# Substitutions in a minibinder against a sigma-70 factor

The target was the DNA-directed RNA polymerase sigma-70 factor from the PVC group.

Target sequence: MTSHETRAAQIFLSHHDFVKGVALKYAPWPGLMDDITQQTFLEFIRKEDRWELEKDLRPLLATMTRHVAMRLWRERTREKPEVVQKLAEHIRQLAEEQDVAPRYETEVVILRDCLQKLPEKSRELVQLYYYHDVGTPEIAGQMEMKADTVCRALSRVRDKLRECIQRQIQKGGDAAYA

Starting minibinder sequence: MKEVVRRAIGLIEIAFELLGPGSPEQKEERKALIKQAGDEVIEIVDANPDIDEEEVEELVFDRVIELVDAWEAANS

Here is the predicted structure of the unmutated complex.
């Protein structure tokens, strides 16, 4: 047994109860919860050389556990009697209510659509200012604009995006989920 | 994959700025948390070059929500 494998296994063991806690949200019966936990461990160990083990791994492990759960859930319920499929769907709904279908995920989906409707120059402003944290003086230089023109352009982009998002939300929910 | 993180963080920043509650000061505090989440996920992505884009986006969302929820609880 190598020291690297031992270290990764020890780190996962210290998070075992955390992983089980996440898995409980998706599997009320003991066999599925144990499968989720076991498969998360195997996936974590399979990729062990890729993790920065000295960082807080709880966000990574929570995401992996959820992914494993959804995969196993689909596999295990697809071939089951209708009663088991209905129970599984009920449990998924409860888990999503508890996780609150990640806050703002619906709005971000709508926002991506709204961004595609902007002129390319406006999308470039969004990329520089929001994605790359370029300050407005630097944006002015890169795009050959005056600095106050950049500020006004960003304000106009925000207004257009707000209006677009609000129109989509007012329809009583996100059509992408309906 | 750093670009995937930056894009996800930028989208979340825009969503919180346009739709999020609070004073300008509170919005600036949330913005700092969102950037913190991005920095943390970039470190994970740098250490894990085979991570796929869907996993990166979910890591970003999950971490942002964790930090913002903790901040909201502390300020309630």
């Amino acid at each position: 047994m190598t020291s690297h494998e031992t270290r990764a296994a020890q780190i996962f063991l210290s998070h075992h109860d955390f992983v089980k806690g996440v898995a409980l949200k998706y599997a009320p019966w003991p066999g599925l919860m144990d499968d989720i936990t076991q498969q998360t461990f195997l996936e974590f160990i399979r990729k062990e050389d890729r993790w920065e083990l000295e960082k807080d791994l709880r966000p990574l492990l929570a995401t992996m556990t959820r992914h494993v759960a959804m995969r196993l859930w689909r596999e295990r319920t697809r071939e089951k009697p209708e009663v088991v499929q209905k129970l599984a769907e009920h449990i998924r709904q409860l888990a999503e209510e508890q996780d609150v279908a990640p806050r703002y995920e619906t709005e971000v989906v709508i926002l991506r659509d709204c961004l595609q409707k902007l002129p390319e120059k406006s999308r470039e402003l969004v990329q520089l200012y929001y994605y790359h944290d370029v300050g407005t003086p630097e944006i002015a230089g890169q795009m050959e604009m005056k600095a106050d023109t950049v500020c006004r352009a960003l304000s106009r982009v925000r207004d257009k995006l707000r209006e677009c998002i609000q129109r989509q939300i007012q329809k009583g929910g996100d059509a992408a989920y309906a | 994959m750093k670009e995937v993180v930056r894009r996800a963080i930028g989208l979340i920043e825009i969503a919180f700025e346009l739709l999020g509650p609070g004073s300008p000061e509170q919005k600036e505090e949330r913005k700092a948390l969102i950037k913190q989440a991005g920095d943390e996920v970039i470190e994970i992505v740098d250490a894990n070059p085979d991570i796929d884009e869907e996993e990166v986006e979910e890591l970003v969302f999950d971490r942002v929500i964790e930090l913002v929820d903790a901040w909201e609880a502390a300020n309630s």

All structures and effects on binding were computed, and none has been tested by experiment.

## Variant 1: G10P

G10P, in the binder's first helix, reduced predicted binding. Neither this variant nor the starting design could be placed reliably on the target, so contacts offered no explanation. Proline lacks the backbone amide hydrogen used in helical hydrogen bonds and may have distorted the helix.

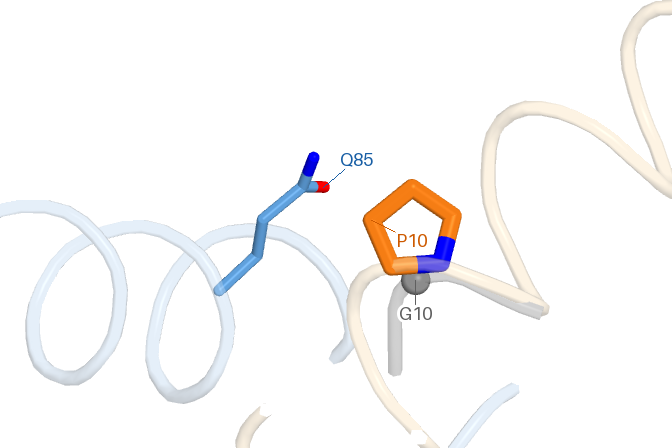
G10P is shown near target Q85, with the old residue in gray, the new one in orange and the target in blue. Only one of the repeated predictions is pictured each time, with dashes for its possible hydrogen bonds; a bond that most other predictions lack is treated as absent in the text.

## Variant 2: E17M

Predicted binding was also reduced by E17M in the first helix. The substitution exchanged a negative charge for a flexible, nonpolar side chain, but the binder's position remained too uncertain to identify any lost interaction.

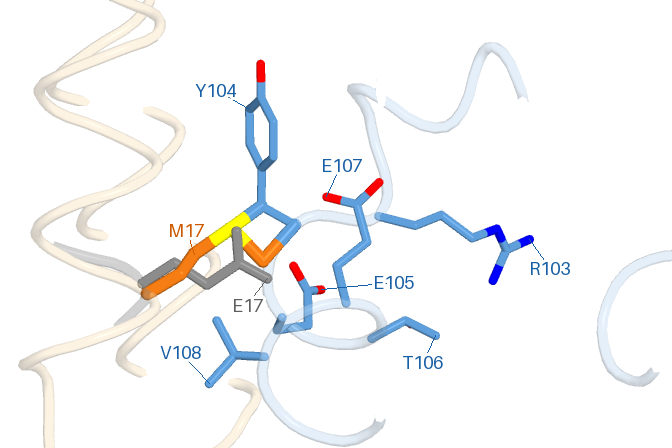
E17M is shown with target R103, Y104, E105, T106, E107 and V108.

## Variant 3: R6W

R6W reduced predicted binding relative to the starting design. A bulky aromatic ring replaced a charged side chain early in the first helix, and no dependable arrangement of the complex emerged to explain the result.

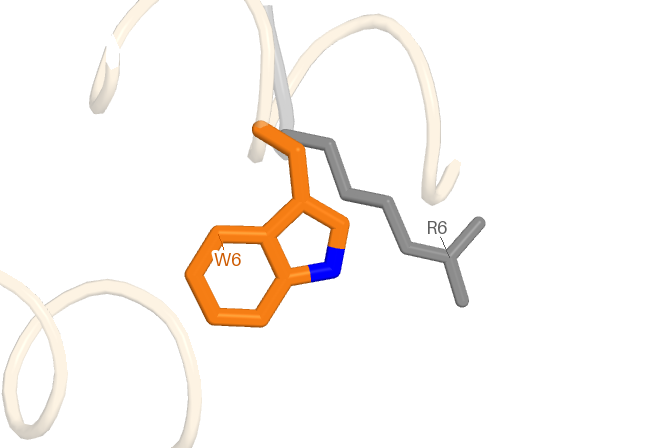
R6W is shown with no target residue close enough to be drawn.

## Variant 4: N48I

With N48I, predicted binding was essentially unchanged. Replacing a polar amide with a branched hydrocarbon in a binder loop left the docking unresolved, and the substitution was not kept.

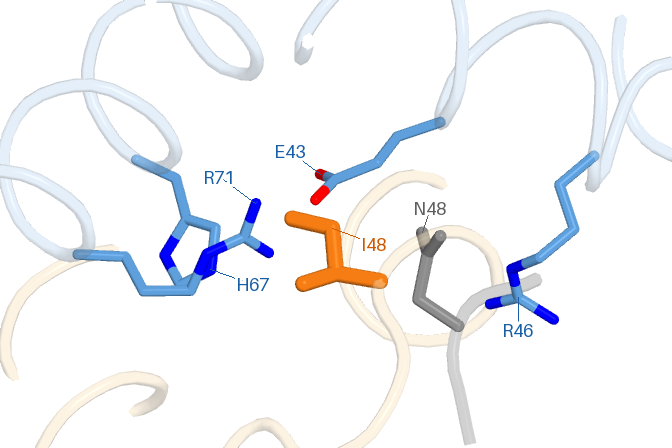
N48I is shown with target E43, R46, H67 and R71.

## Variant 5: V68W

In the third helix, V68W reduced predicted binding. Tryptophan needs much more room than valine, but without a reliable model of the complex, crowding could only be a guess.

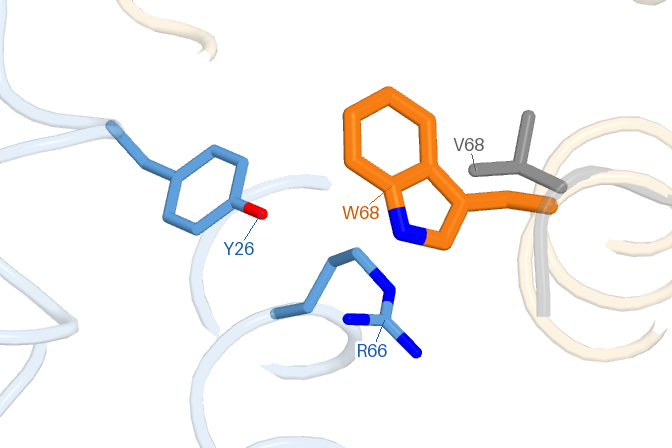
V68W is shown with target Y26 and R66.

## Variant 6: E17R + L18I

Together, E17R + L18I reduced predicted binding. One reversed a charge in the first helix, and the other moved the neighboring side chain's branch closer to the backbone. No trustworthy contacts were available, and the two effects could not be separated. The starting design remained the running best.

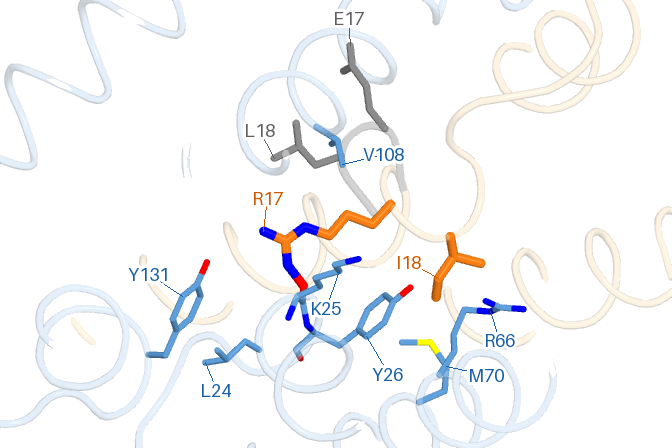
E17R + L18I is shown with target L24, K25, Y26, R66, M70, V108 and Y131.

## Variant 7: I65D

I65D, in the third helix, greatly improved predicted binding. The binder, previously without a settled position, now docked in a well-defined way. Its D65 rested against target P102, formed a salt bridge with target R103 and accepted a hydrogen bond from that arginine's backbone.

Isoleucine's side chain can make neither polar interaction. A short carboxylate that engaged both the backbone and the charge of this target loop probably helped to fix the binder's orientation. I65D was carried forward as the running best.

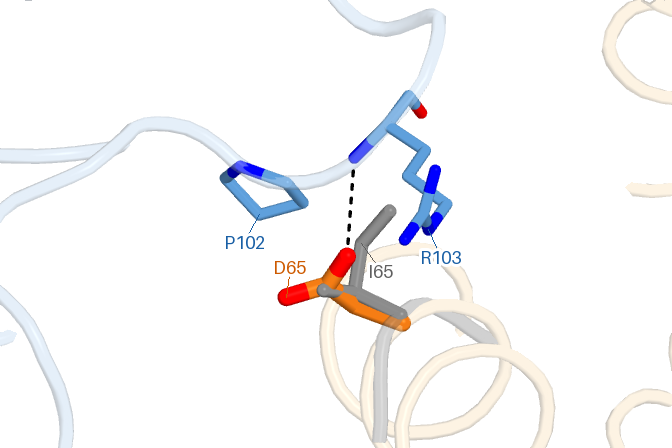
I65D is shown with target P102 and R103.

## Variant 8: L18Y

Predicted binding was greatly reduced by L18Y. In the running best, L18 of the first helix lay against target R158, L161 and R162, where a leucine and the hydrocarbon stems of two arginines offered a nonpolar surface. With tyrosine, the docking became uncertain, suggesting that the larger, rigid ring and its hydroxyl fitted this surface poorly.

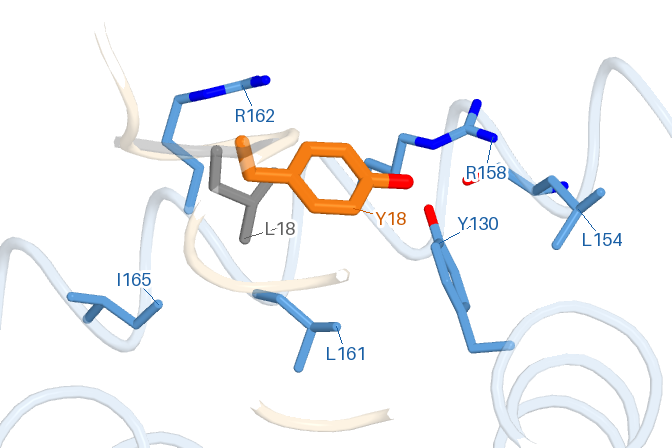
L18Y is shown with target Y130, L154, R158, L161, R162 and I165.

## Variant 9: E17Q

E17Q sharply reduced predicted binding. Binder E17 had packed against target Y130, hydrogen-bonded to it and formed a salt bridge with target R158, whereas the variant could not be placed reliably. Glutamine preserves glutamate's approximate shape but removes its charge, so the salt bridge was the likeliest loss. The earlier methionine and arginine variants also lacked this negative charge, although they were compared before the docking was defined.

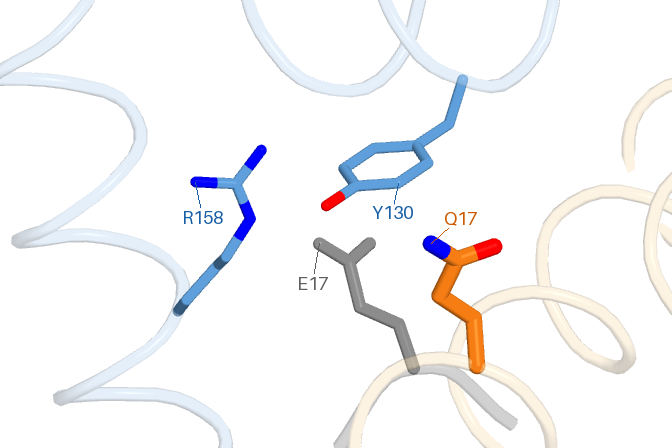
E17Q is shown with target Y130 and R158.

## Variant 10: E55G

A large reduction in predicted binding followed E55G. Binder E55 had no persistent target contact in the running best, so the contacts did not explain why the variant lost its defined placement. Glycine makes a backbone more flexible and may have destabilized the third helix, which also carried D65.

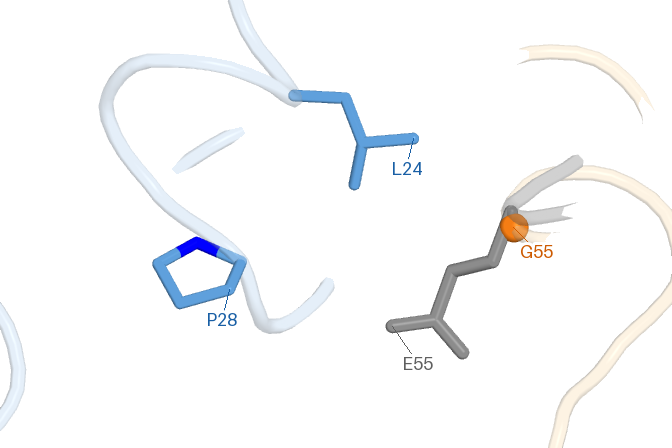
E55G is shown with target L24 and P28.

## Variant 11: I14F

I14F greatly reduced predicted binding. I14, in the first helix, had nestled against target L111 and Y130, but phenylalanine left no dependable model of the complex. Because both side chains are hydrophobic, the result pointed to shape: a site suited to a compact, branched group may have had no room for an aromatic ring. The running best still carried only I65D.

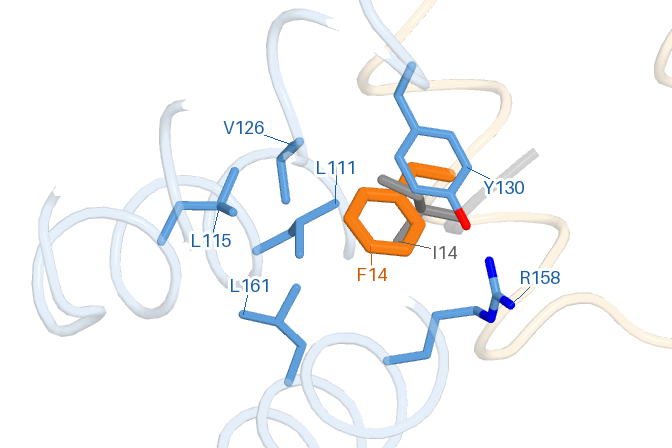
I14F is shown with target L111, L115, V126, Y130, R158 and L161.

## Variant 12: E13K + F16D

With E13K + F16D, both in the first helix, predicted binding was greatly improved. Binder E13 had placed a negative charge near target D133. K13 instead formed a salt bridge with that aspartate, while also lying against target Y130 and hydrogen-bonding to its backbone. Binder F16 had packed against target Y104, and D16 preserved that contact while adding a hydrogen bond.

The binder shifted, so that its K35 lost a salt bridge with target D133 and its R7 approached the like charge of target R112. Turning repulsion into attraction and gaining hydrogen bonds plausibly outweighed these costs, but neither substitution was tested alone. Both joined I65D in the running best.

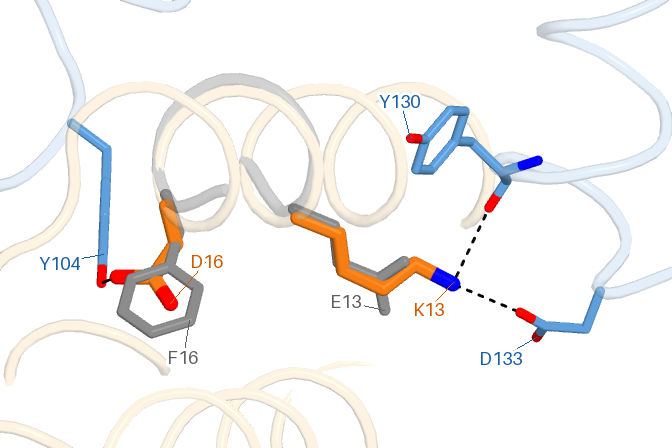
E13K + F16D is shown with target Y104, Y130 and D133.

## Variant 13: G10V + L18Q

G10V + L18Q reduced predicted binding by a wide margin. Binder G10 had only grazed target Y130 and Y131, while L18 had rested on target R158, L161 and R162. After the substitutions, the docking was unresolved. Valine may have crowded the tyrosines, and glutamine may have been too polar for the leucine's site, but their individual effects were unknown.

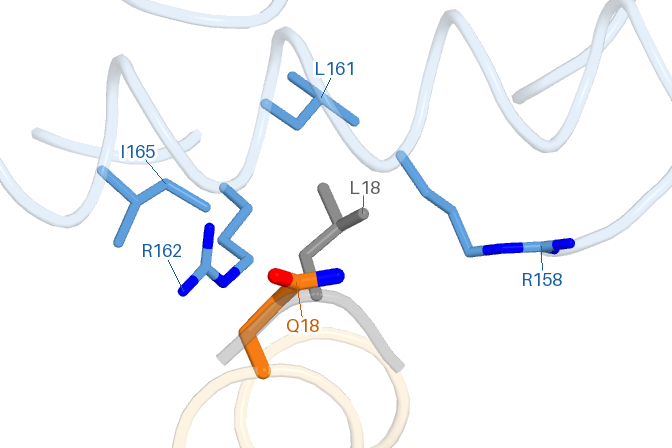
The L18Q substitution is shown with target R158, L161, R162 and I165.

## Variant 14: A74Y

A74Y left predicted binding essentially unchanged. Near the end of the third helix, A74 had made no lasting contact with the target. Y74 reached target W51, K55, L57 and L60, hydrogen-bonded to the backbone of target E52 and used its own backbone to bond to target K55.

The binder also moved, gaining salt bridges from its D62 to target R74 and from its R63 to target E43, although R63 came close to the positive charge of target R71. The added contacts brought no clear net benefit, for reasons they did not reveal, and A74Y was not retained.

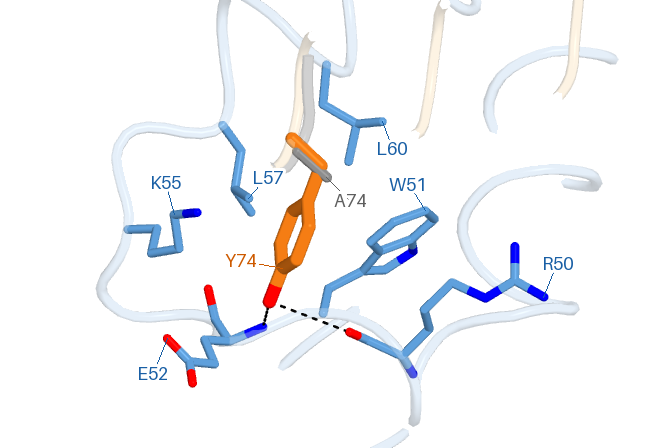
A74Y is shown with target R50, W51, E52, K55, L57 and L60.

## Variant 15: L18K + D62V

Predicted binding was strongly reduced by L18K + D62V. Lysine put a positive charge where binder L18 had met target R158, L161 and R162, probably inviting repulsion from both arginines. In the third helix, valine removed the carboxylate of binder D62, which had hydrogen-bonded to target H67. The variant had no reliable placement, and either substitution or both could have been responsible.

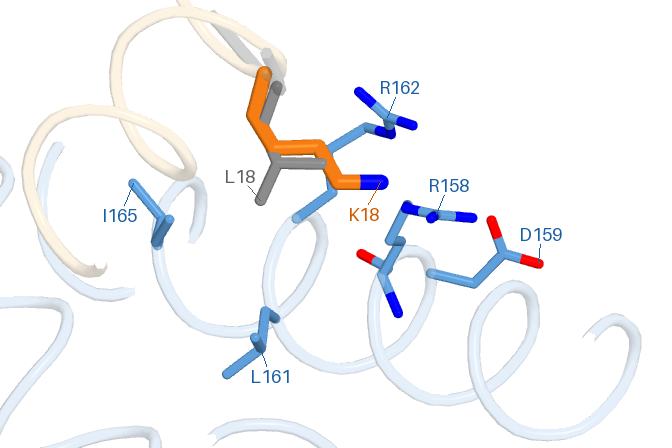
The L18K substitution is shown with target R158, D159, L161, R162 and I165.

## Variant 16: A15V

A15V improved predicted binding. A15, in the first helix, had only brushed target Y104, E107 and L111. Valine packed against these residues and also reached target V108, suggesting that its extra methyl groups filled space that alanine had left open.

As the binder adjusted, its L11 gained contact with target L111, and its E17 stopped packing against target R158 while retaining their salt bridge. A15V was kept.

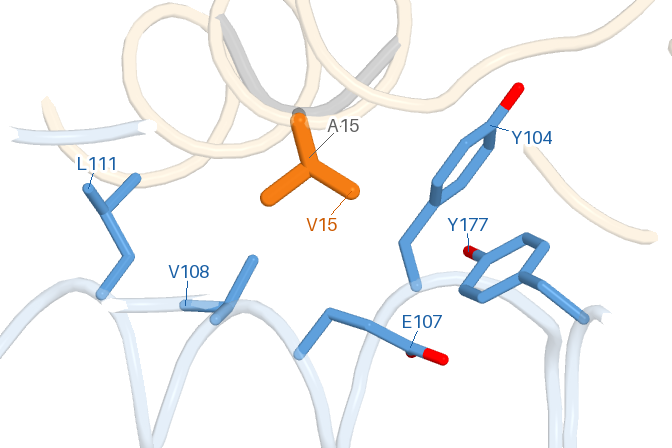
A15V is shown with target Y104, E107, V108, L111 and Y177.

## E13K + A15V + F16D + I65D

The best design overall combined E13K + A15V + F16D + I65D. Its predicted binding was greatly improved over that of the starting design, and its modeled interface was well defined.

Final minibinder sequence: MKEVVRRAIGLIKIVDELLGPGSPEQKEERKALIKQAGDEVIEIVDANPDIDEEEVEELVFDRVDELVDAWEAANS

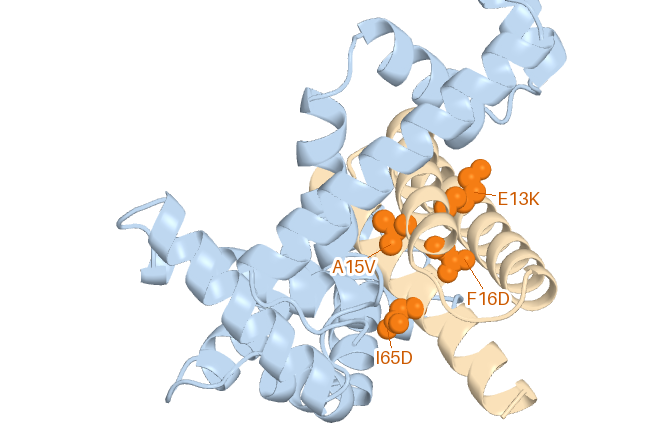
The whole final complex is shown with the target in pale blue, the binder in pale orange and the side chains that differ from the start as orange spheres.

## What the predictions favored for this target

In the binder's first helix, the predictions favored an aliphatic face of closely matched size. Binder L11, I14 and V15 gathered around target L111, while binder L18 and L19 lay along the target helix bearing L161 and I165. Polar partners bordered this face: a positive residue at binder position 13 for target D133, a hydrogen-bonding aspartate at 16 for target Y104, and a negative residue at 17 for target Y130 and R158. The choices at 13 and 16 were supported only as a pair.

In the third helix, the clearest preference was for aspartate at 65, facing target P102 and R103. In the final model, binder D69 and E72 also paired with that arginine, binder F61 covered target P102, Y104, E105 and V108, and binder D62 engaged target T63 and R66. None of these four was varied alone. Binder E55 by then formed salt bridges with target K47 and R50.

The predictions disfavored the aromatic residues tried at binder positions 14 and 18, loss of the negative charge at 17, and the helix-weakening substitutions G10P and E55G. Polar or positive residues at 18 also appeared unfavorable, though they were tested only in pairs. Added bulk helped predicted binding at position 15, where the increase was modest and the original side chain had scarcely reached the target.